Mutations in a minibinder against a MarR family transcriptional regulator

The target was a DNA-binding transcriptional regulator of the MarR family.

Target sequence: MTDARNSSSTTRWSRDELPDSGMPAVSPISQQLRDVDALSRAFERRLGTVLTVNQTDLTAMEHLIQDGPLTPSELATRLKVSTAASTLVVDRLVALGHAERHPHERDRRKIVVVPARASVDRTVQELLPVILGIAAIVDEMPEADREVVSTFLDRVASVYRAAVAAP

Starting binder sequence: SSSSSSSSSSSSFEYFLNNYFPGNKFLRIFLAYYERNDPNNEGLIKILREMLEYLRRLKRRSSNENSIASLERMIRVVEAELERLQ

Folding the sequences together gives this model.
């Protein structure tokens, strides 16, 4: 049982400490950041379940909400897929009641896709407990504590920005 | 020199979206959507009323004085935005 990585919490390192290698002990803060990231992704999957859509569909809805109205070709460019694949996404969103086709304002031969208002409202409603819960936590913190946390998170974000930009 | 007298307090939904949930792109996107697509503010008003109900429930459940004070301040911000939009 040499690789009991996640099989037992009682006999494992409680903080994922490395063997005696001269390296510093792993901080619980690093694990907490990973936990928050994993929970944020799980929440995004919950949004997909609530709306009955996959990840590509959610990304399409983001573009439609942010930049709409969009033609299917414009949506394809933003999704970085073929126009045919974009049309399948639009078909699925329309069938699910998450998007609508409308005539283009300046060229009635063209169609544009917009998000369904009820779907936008539902998505906001699902986000409210998280938004408000976190806002309340931050707002009740003393200013000095907020500054420490803010500085820490900014430095962590800088590490990630550098990693994302690496060749 | 800062000019903080602008309408930032009248945009409480935008404030919360931009400052308290930076890892979720949907939060920033929704402000822009309602600005473009909600000329009577009907959906925004409905959502602000839901926010207010949720904040009031959180306040009723809290026994911590700092939490209660924080929630009261957030409630006042949402109420002010509702008054501005109506």
């Amino acid at each position: 049982m040499t690789d009991a990585r996640n099989s037992s919490s009682t006999t494992r390192w409680s903080r994922d400490e490395l063997p005696d290698s001269g390296m510093p002990a792993v901080s619980p803060i690093s694990q907490q950041l990973r936990d928050v990231d994993a929970l944020s992704r799980a929440f995004e999957r919950r949004l997909g379940t609530v709306l009955t859509v996959n990840q590509t569909d959610l990304t399409a809805m983001e573009h439609l909400i942010q930049d709409g109205p969009l033609t299917p070709s414009e949506l394809a460019t933003r999704l970085k897929v073929s126009t045919a694949a974009s049309t399948l996404v639009v078909d699925r969103l329309v069938a699910l009641g998450h998007a609508e086709r409308h005539p283009h304002e300046r060229d009635r031969r063209k169609i544009v896709v917009v998000p369904a208002r009820a779907s936008v409202d539902r998505t906001v409603q699902e986000l409210l407990p998280v938004i408000l819960g976190i806002a309340a936590i931050v707002d009740e913190m003393p200013e000095a504590d907020r500054e420490v946390v803010s500085t820490f998170l900014d430095r962590v974000a800088s590490v990630y920005r550098a990693a994302v930009a690496a060749p | 020199s800062s000019s903080s007298s602008s309408s930032s307090s009248s945009s409480s939904f935008e404030y919360f979206l931009n400052n308290y949930f930076p890892g979720n792109k949907f939060l920033r996107i929704f402000l822009a959507y309602y600005e473009r697509n909600d000329p009577n503010n009907e959906g925004l008003i409905k959502i602000l009323r839901e926010m207010l109900e949720y904040l009031r429930r959180l306040k009723r459940r809290s026994s911590n004085e700092n939490s209660i004070a924080s929630l009261e301040r957030m409630i006042r911000v949402v109420e002010a935005e509702l008054e501005r939009l109506q």

All structures and binding effects described here came from computational prediction, not from measurement.

Design 1. Y54H replaced a tyrosine in binder helix 3 that lay against target P129 and L132. The mutation was flagged as a possible affinity gain and was carried into the working design. The smaller histidine ring kept both contacts, and elsewhere binder Y20 formed a hydrogen bond to target D139. The site evidently did not need a full tyrosine, although the local contacts did not explain the gain.

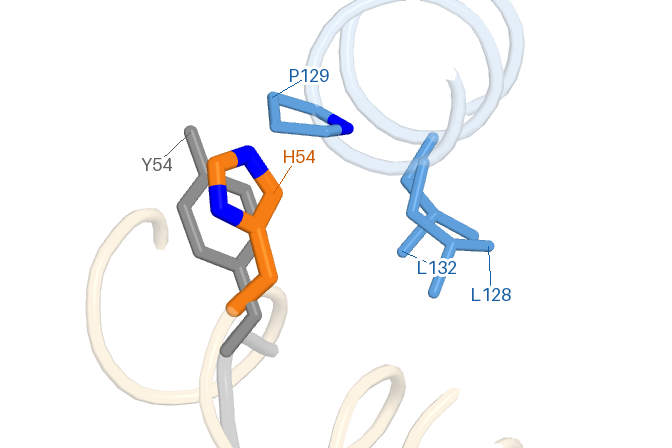
Y54H beside target L128, P129 and L132, with the old side chain in gray, the new one in orange and target residues in blue. The close-ups each come from a single predicted structure, whose polar contacts are dashed; the text follows the consensus of the predictions, so the two can differ.

Design 2. M74K changed a helix 4 methionine that contacted target A135, A136 and D139. In the models, this variant looked like a worse binder than the working design and was set aside. Lysine formed a salt bridge with D139 but left the alanines, while binder Y20 lost D139 and binder L55 lost target L132. In this background, the new charge pair apparently did not repay the lost packing.

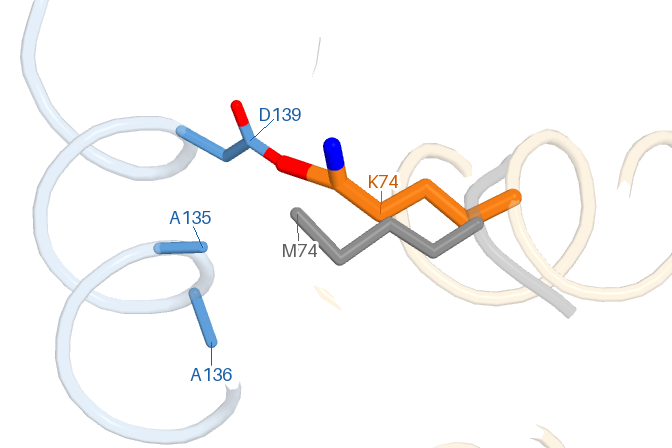
M74K with target A135, A136 and D139.

Design 3. Y33R in helix 2 was combined with L71F in helix 4. The tyrosine had rested on target P115 and V120, and the leucine on target A136. Carrying both mutations, the binder was predicted to attach much less firmly, and the pair was dropped. No reliable binding arrangement emerged, so neither the new contacts nor the responsible mutation could be identified.

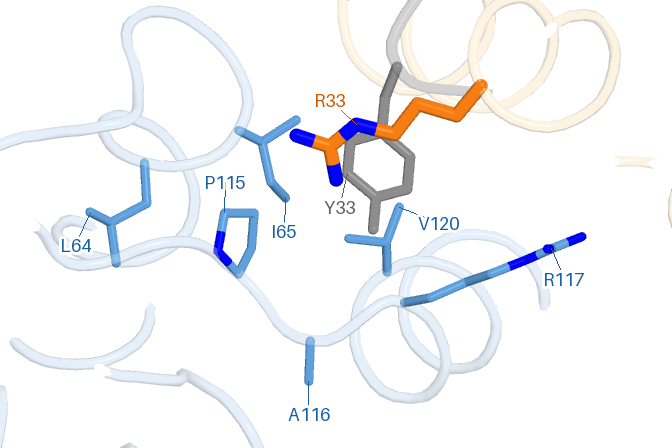
Y33R among target I65, P115, R117, V120 and their neighbours.

Design 4. F16M altered a helix 1 residue that had no consistent contact with the target. Incorporating it was not expected to alter affinity, and it was not kept. Methionine likewise stayed off the interface. The hydrogen bond from binder Y20 to target D139 disappeared, which suggested that this bond contributed little.

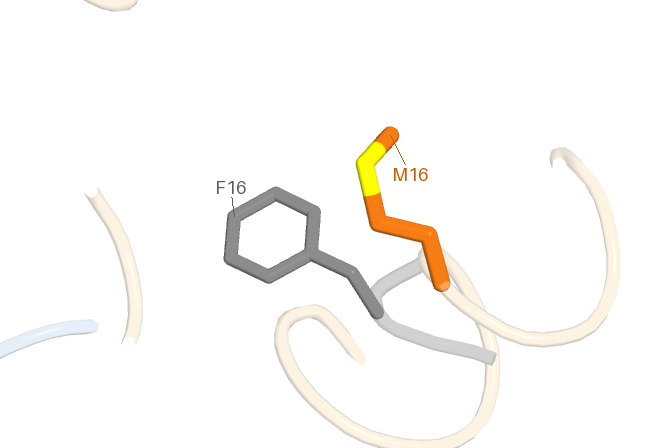
F16M, with no target residue near enough to be drawn.

Design 5. L27Q in helix 2 was paired with R73Y in helix 4. The leucine had grazed target L128 and I131, and the arginine had formed a salt bridge with target D139. Together, the mutations compromised the predicted affinity and were discarded. Neither new side chain engaged the target consistently. Either the lost charge pair or the polar group near a hydrophobic patch could have been responsible.

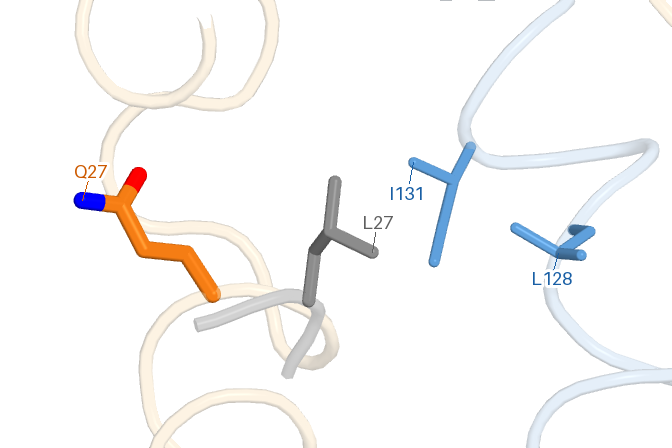
L27Q near target L128 and I131.

Design 6. E50L replaced a helix 3 glutamate that was hydrogen-bonded to target Q125. It was flagged as probably neutral for affinity, and the working design stood. Leucine lay against target L128 instead, so a polar contact seemed to have been traded for a nonpolar one of similar value.

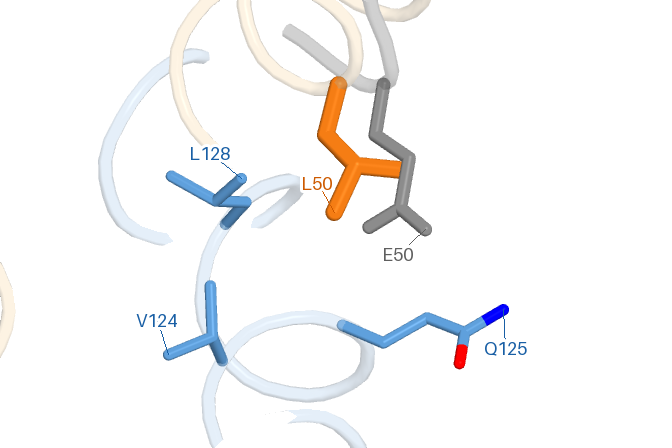
E50L with target V124, Q125 and L128.

Design 7. Y33P removed the helix 2 ring that covered target P115 and V120. The modelled variant looked like a far worse binder than the working design and was rejected. Proline only brushed target R117. It probably failed to fill the space left by the ring, and, lacking a backbone amide hydrogen, may also have disturbed the helix.

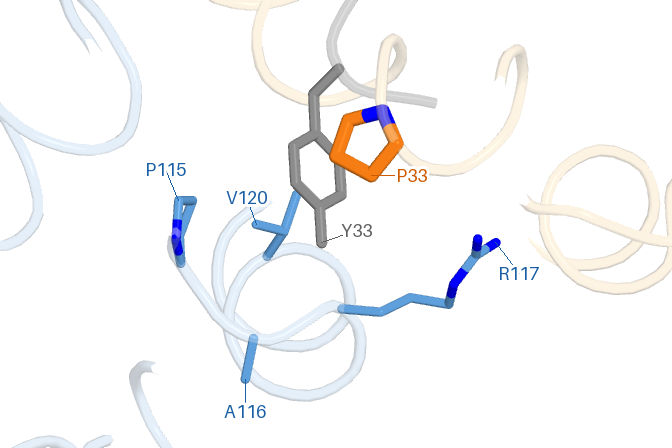
Y33P with target P115, A116, R117 and V120.

Design 8. M51D changed a helix 3 methionine seated on target L128 and L132. With this mutation, the binder was expected to hold the target much less firmly, and it was not retained. Aspartate reached only L128, and the binder shifted: its F21 moved from target I131 to I134, and its F26 met target E44 and L47. A short, charged side chain was probably costly to bury against two leucines, where it had no partner to replace water.

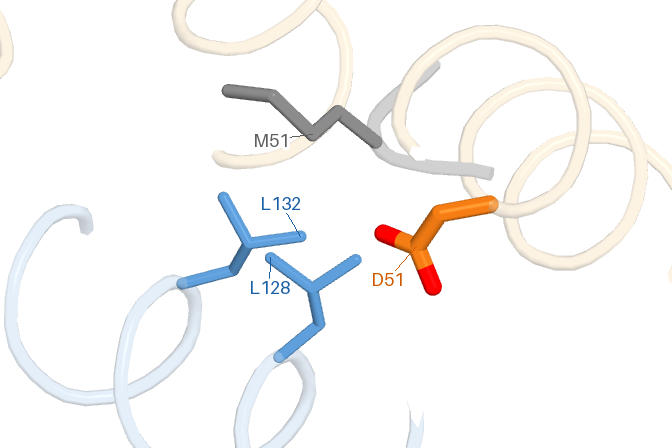
M51D facing target L128 and L132.

Design 9. D38S, in the loop after helix 2, was combined with N66R in helix 4. The aspartate had formed a salt bridge with target R117, and the asparagine had just reached target E140. Incorporating the pair was predicted to boost affinity, and both entered the working design. Serine made only slight contact with R117, whereas arginine lay against E140. A long, positive side chain plausibly suited this acidic end of the target helix, but neither mutation was tested alone.

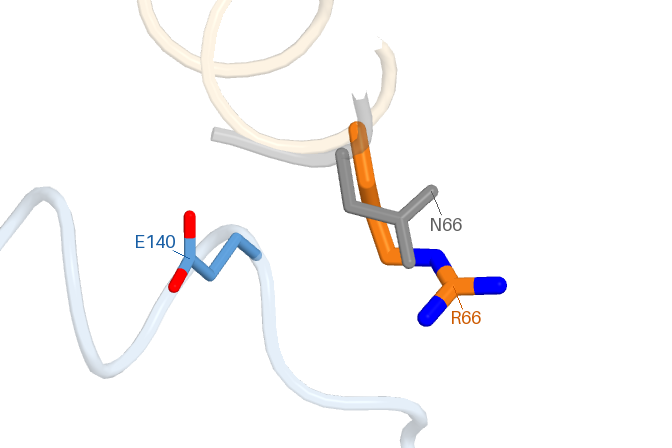
N66R beside target E140.

Design 10. Y33M replaced the helix 2 tyrosine, which at this stage contacted target I65, P115 and V120. The mutation severely compromised the computed affinity and was dropped. Methionine retained only V120, and binder F30 lost target T123. Hydrophobic character alone thus seemed insufficient, and the site probably needed the breadth and rigidity of a ring.

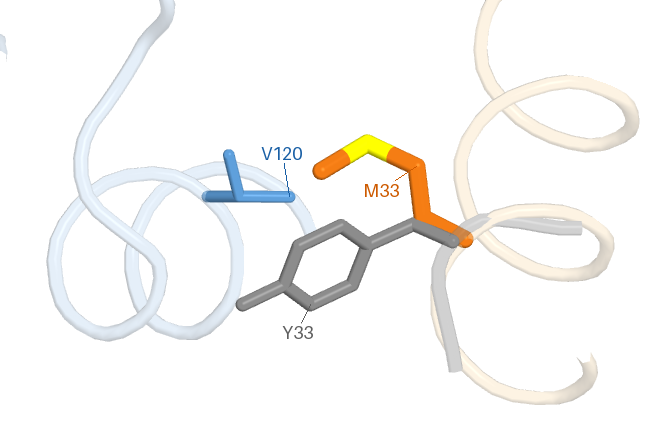
Y33M near target V120, with the old binder superimposed on the new pose.

Design 11. F21Y, F30W and L55W were introduced together. F21, in the loop after helix 1, had no persistent target contact in this comparison. F30 in helix 2 touched target I65, V120, T123, V124 and L127, and L55 in helix 3 touched target L132. The set was flagged as a possible large affinity loss and was discarded. Y21 stayed off the target, W30 exchanged I65 and V120 for I131, and W55 kept L132 while adding a hydrogen bond to its backbone. Binder H54, L71 and M74 also lost some packing. The larger rings may have crowded the interface, but their effects could not be separated.

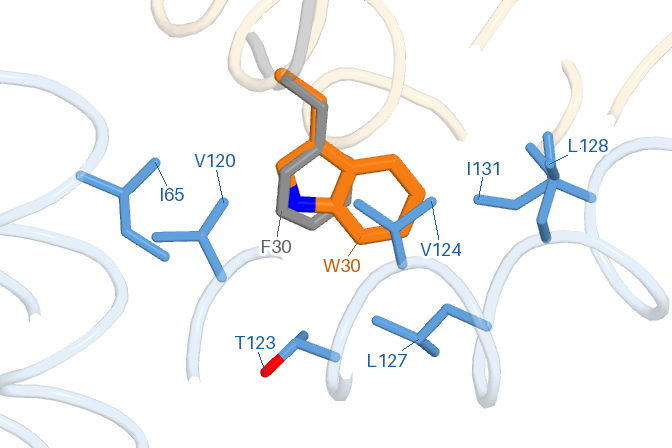
F30W among target I65, V120, T123, V124, L127, L128 and I131.

Design 12. R36L altered a helix 2 arginine in light contact with target I65, Q66 and G68. The variant looked, by prediction, like a worse binder, and the arginine was retained. Leucine made no lasting target contact. Arginine had donated a hydrogen bond to the backbone of target I65 in the starting complex, so its reach and polar tip probably mattered at this edge.

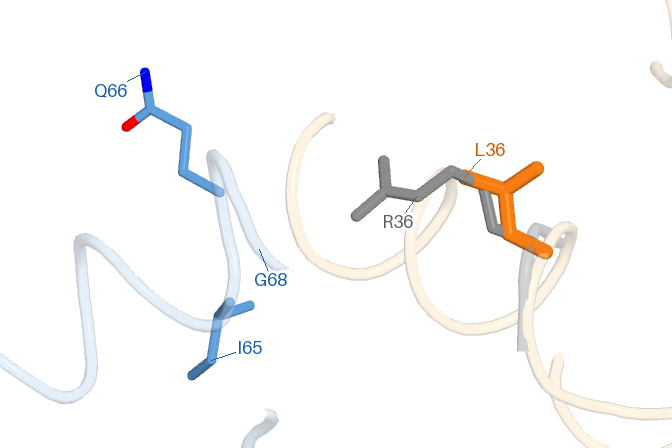
R36L near target I65, Q66 and G68.

Design 13. S67G removed a helix 4 hydroxyl that was hydrogen-bonded to target E140. Carrying it, the binder was predicted to attach more firmly, and the mutation joined the working design. Glycine scarcely met E140. Elsewhere, binder N24 gained target I131 and binder M74 gained target D139, while binder F30 lost target V120. Removing the side chain may have let the binder settle differently, although the contacts gave no clear explanation.

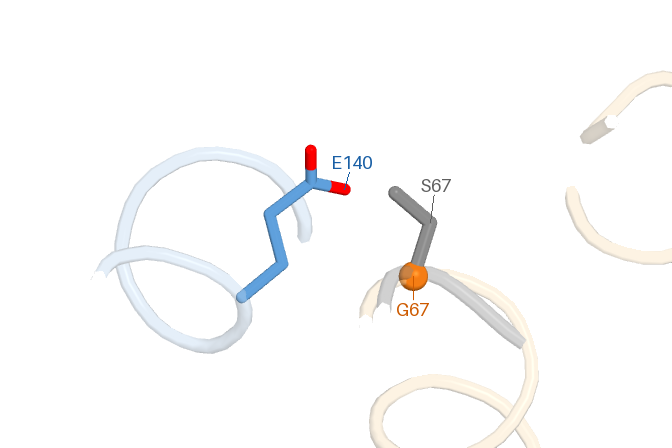
S67G beside target E140.

Design 14. F21L changed the loop phenylalanine, which now lay against target I131, L132 and A135. Incorporating it was expected to reduce affinity, and it was not adopted. Leucine kept only A135, while binder M74 lost target D139 and binder F30 regained target V120. The smaller side chain may have given up hydrophobic contact that nothing in this design adequately replaced.

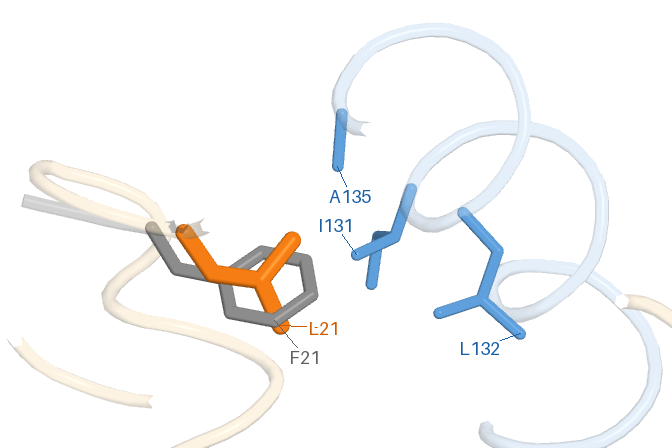
F21L with target I131, L132 and A135.

Design 15. Y33L and Y34F changed adjacent tyrosines in helix 2. Y33 had contacted target I65 and V120, and Y34 had rested on target R117 and V124 while hydrogen-bonding to D121. The pair sharply lowered the predicted affinity and was rejected. Neither replacement stayed in contact with the target, and binder F30 lost target I65, T123 and L127. Given the other results at position 33, losing that ring could have sufficed, so the value of the Y34 hydroxyl remained unresolved.

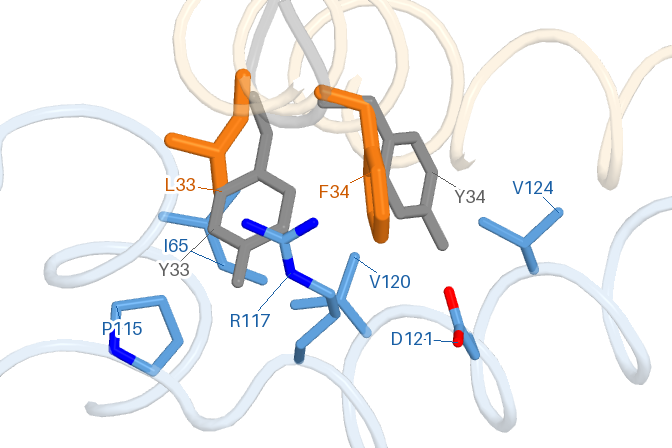
Y33L and Y34F with target I65, P115, R117, V120, D121 and V124.

Design 16. L55Y enlarged the helix 3 residue that touched target L132. It was flagged as likely to leave affinity unchanged and was not carried forward. Tyrosine kept L132. Binder L58, N64 and R66 gained target G133, E140 and M141, respectively, while binder Y20 and F21 lost contacts. These changes appeared to cancel.

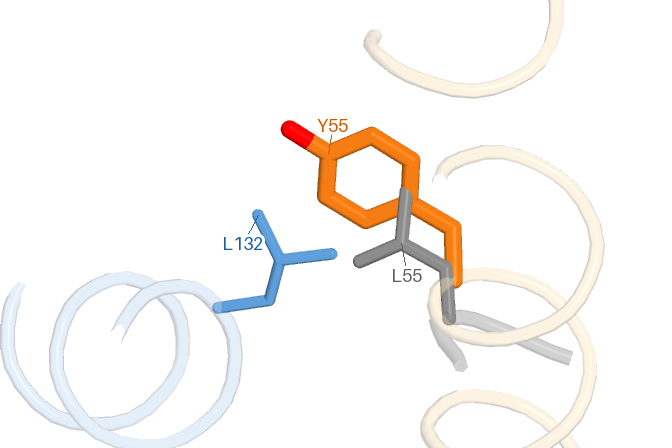
L55Y beside target L132.

Design 17. F21E in the loop, F26L in helix 2 and M74K in helix 4 were combined. F21 had covered target I131, L132 and A135, F26 had grazed target I131, and M74 had contacted target A135, A136 and D139. The modelled variant looked like a better binder and became the working design. L26 settled against I131, as did binder F30, and K74 formed a salt bridge with D139. E21 lay near the like charge of D139, normally an unfavorable arrangement. The new packing on I131 may have replaced that of F21, and K74 may have offset the repulsion. No single mutation could be credited, and M74K alone had been predicted to weaken binding in an earlier background.

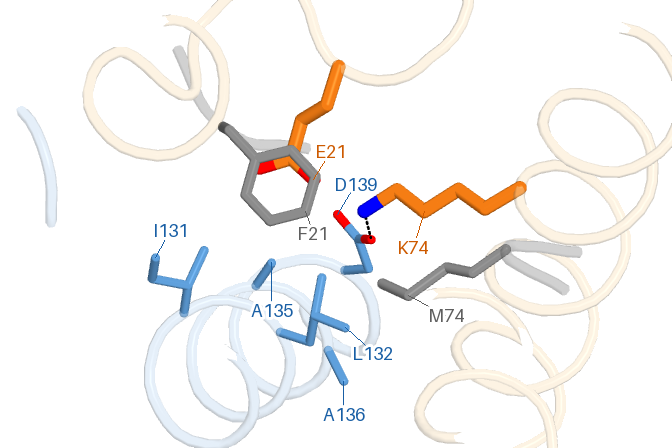
M74K and F21E with target I131, L132, A135, A136 and D139.

Design 18. N24D in the loop, L58I in helix 3 and K74R in helix 4 were introduced together. N24 had lightly touched target I131 and A135, L58 had contacted target L132 and G133, and K74 had been paired with target D139. Predicted affinity was conserved, and the mutations were not kept. D24 lay against I131, I58 retained only L132, and R74 preserved the salt bridge. The main interactions survived, which probably explained the similar result.

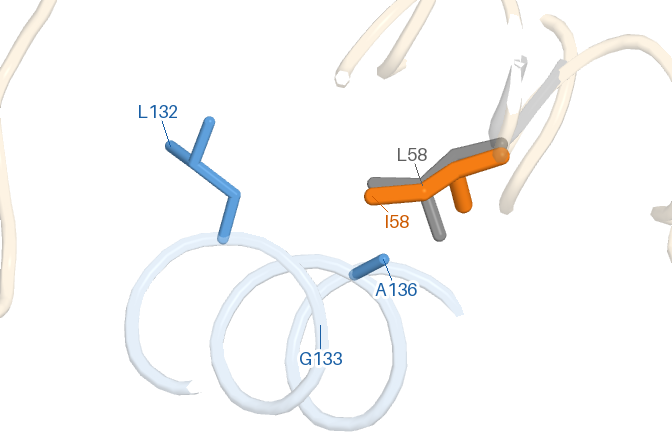
L58I with target L132, G133 and A136.

Design 17 was the best overall, with a confidently modelled interface and far better predicted binding than the starting binder. It carried F21E, F26L, D38S, Y54H, N66R, S67G and M74K.

Final binder sequence: SSSSSSSSSSSSFEYFLNNYEPGNKLLRIFLAYYERNSPNNEGLIKILREMLEHLRRLKRRSSNERGIASLERKIRVVEAELERLQ

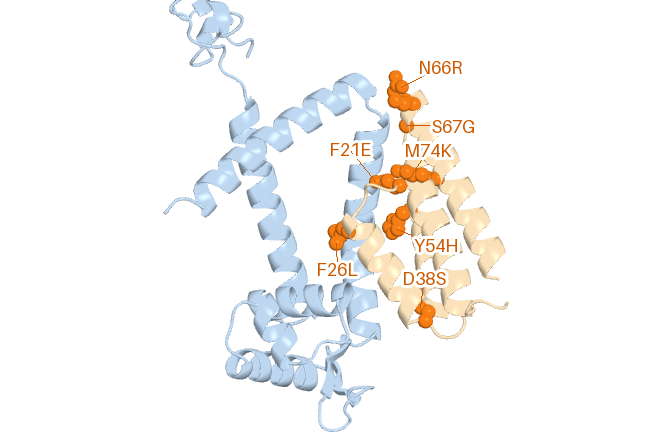
The whole final complex, with the target in pale blue, the binder in pale orange and side chains that differ from the start as orange spheres.

The predictions favored a binder that covered the hydrophobic face of the target helix from V120 to L132, together with nearby I65 and P115. Binder helix 2 did so through F30, Y33 and Y34, supported by leucines at 26 and 27 against target I131. Position 33 appeared to need its aromatic ring, since every design lacking it fared far worse. In binder helix 3, the models favored a nonpolar residue such as methionine at 51 against target L128 and L132, and histidine over tyrosine at 54, flanked by I47 and L58.

At the edges, the predictions favored arginine at binder position 36, near target I65 and Q66. The best design also met the acidic target residues D139 and E140 with binder R66, S70 and a lysine or arginine at 74, and had glycine at 67, though the positive charges helped only as part of combined changes. The models argued against placing a charge at 51, replacing Y33, or enlarging positions 21, 30 and 55 all at once. They also gave no reason to preserve every peripheral polar bond, as those from binder D38, E50 and S67 were lost in designs with no predicted penalty.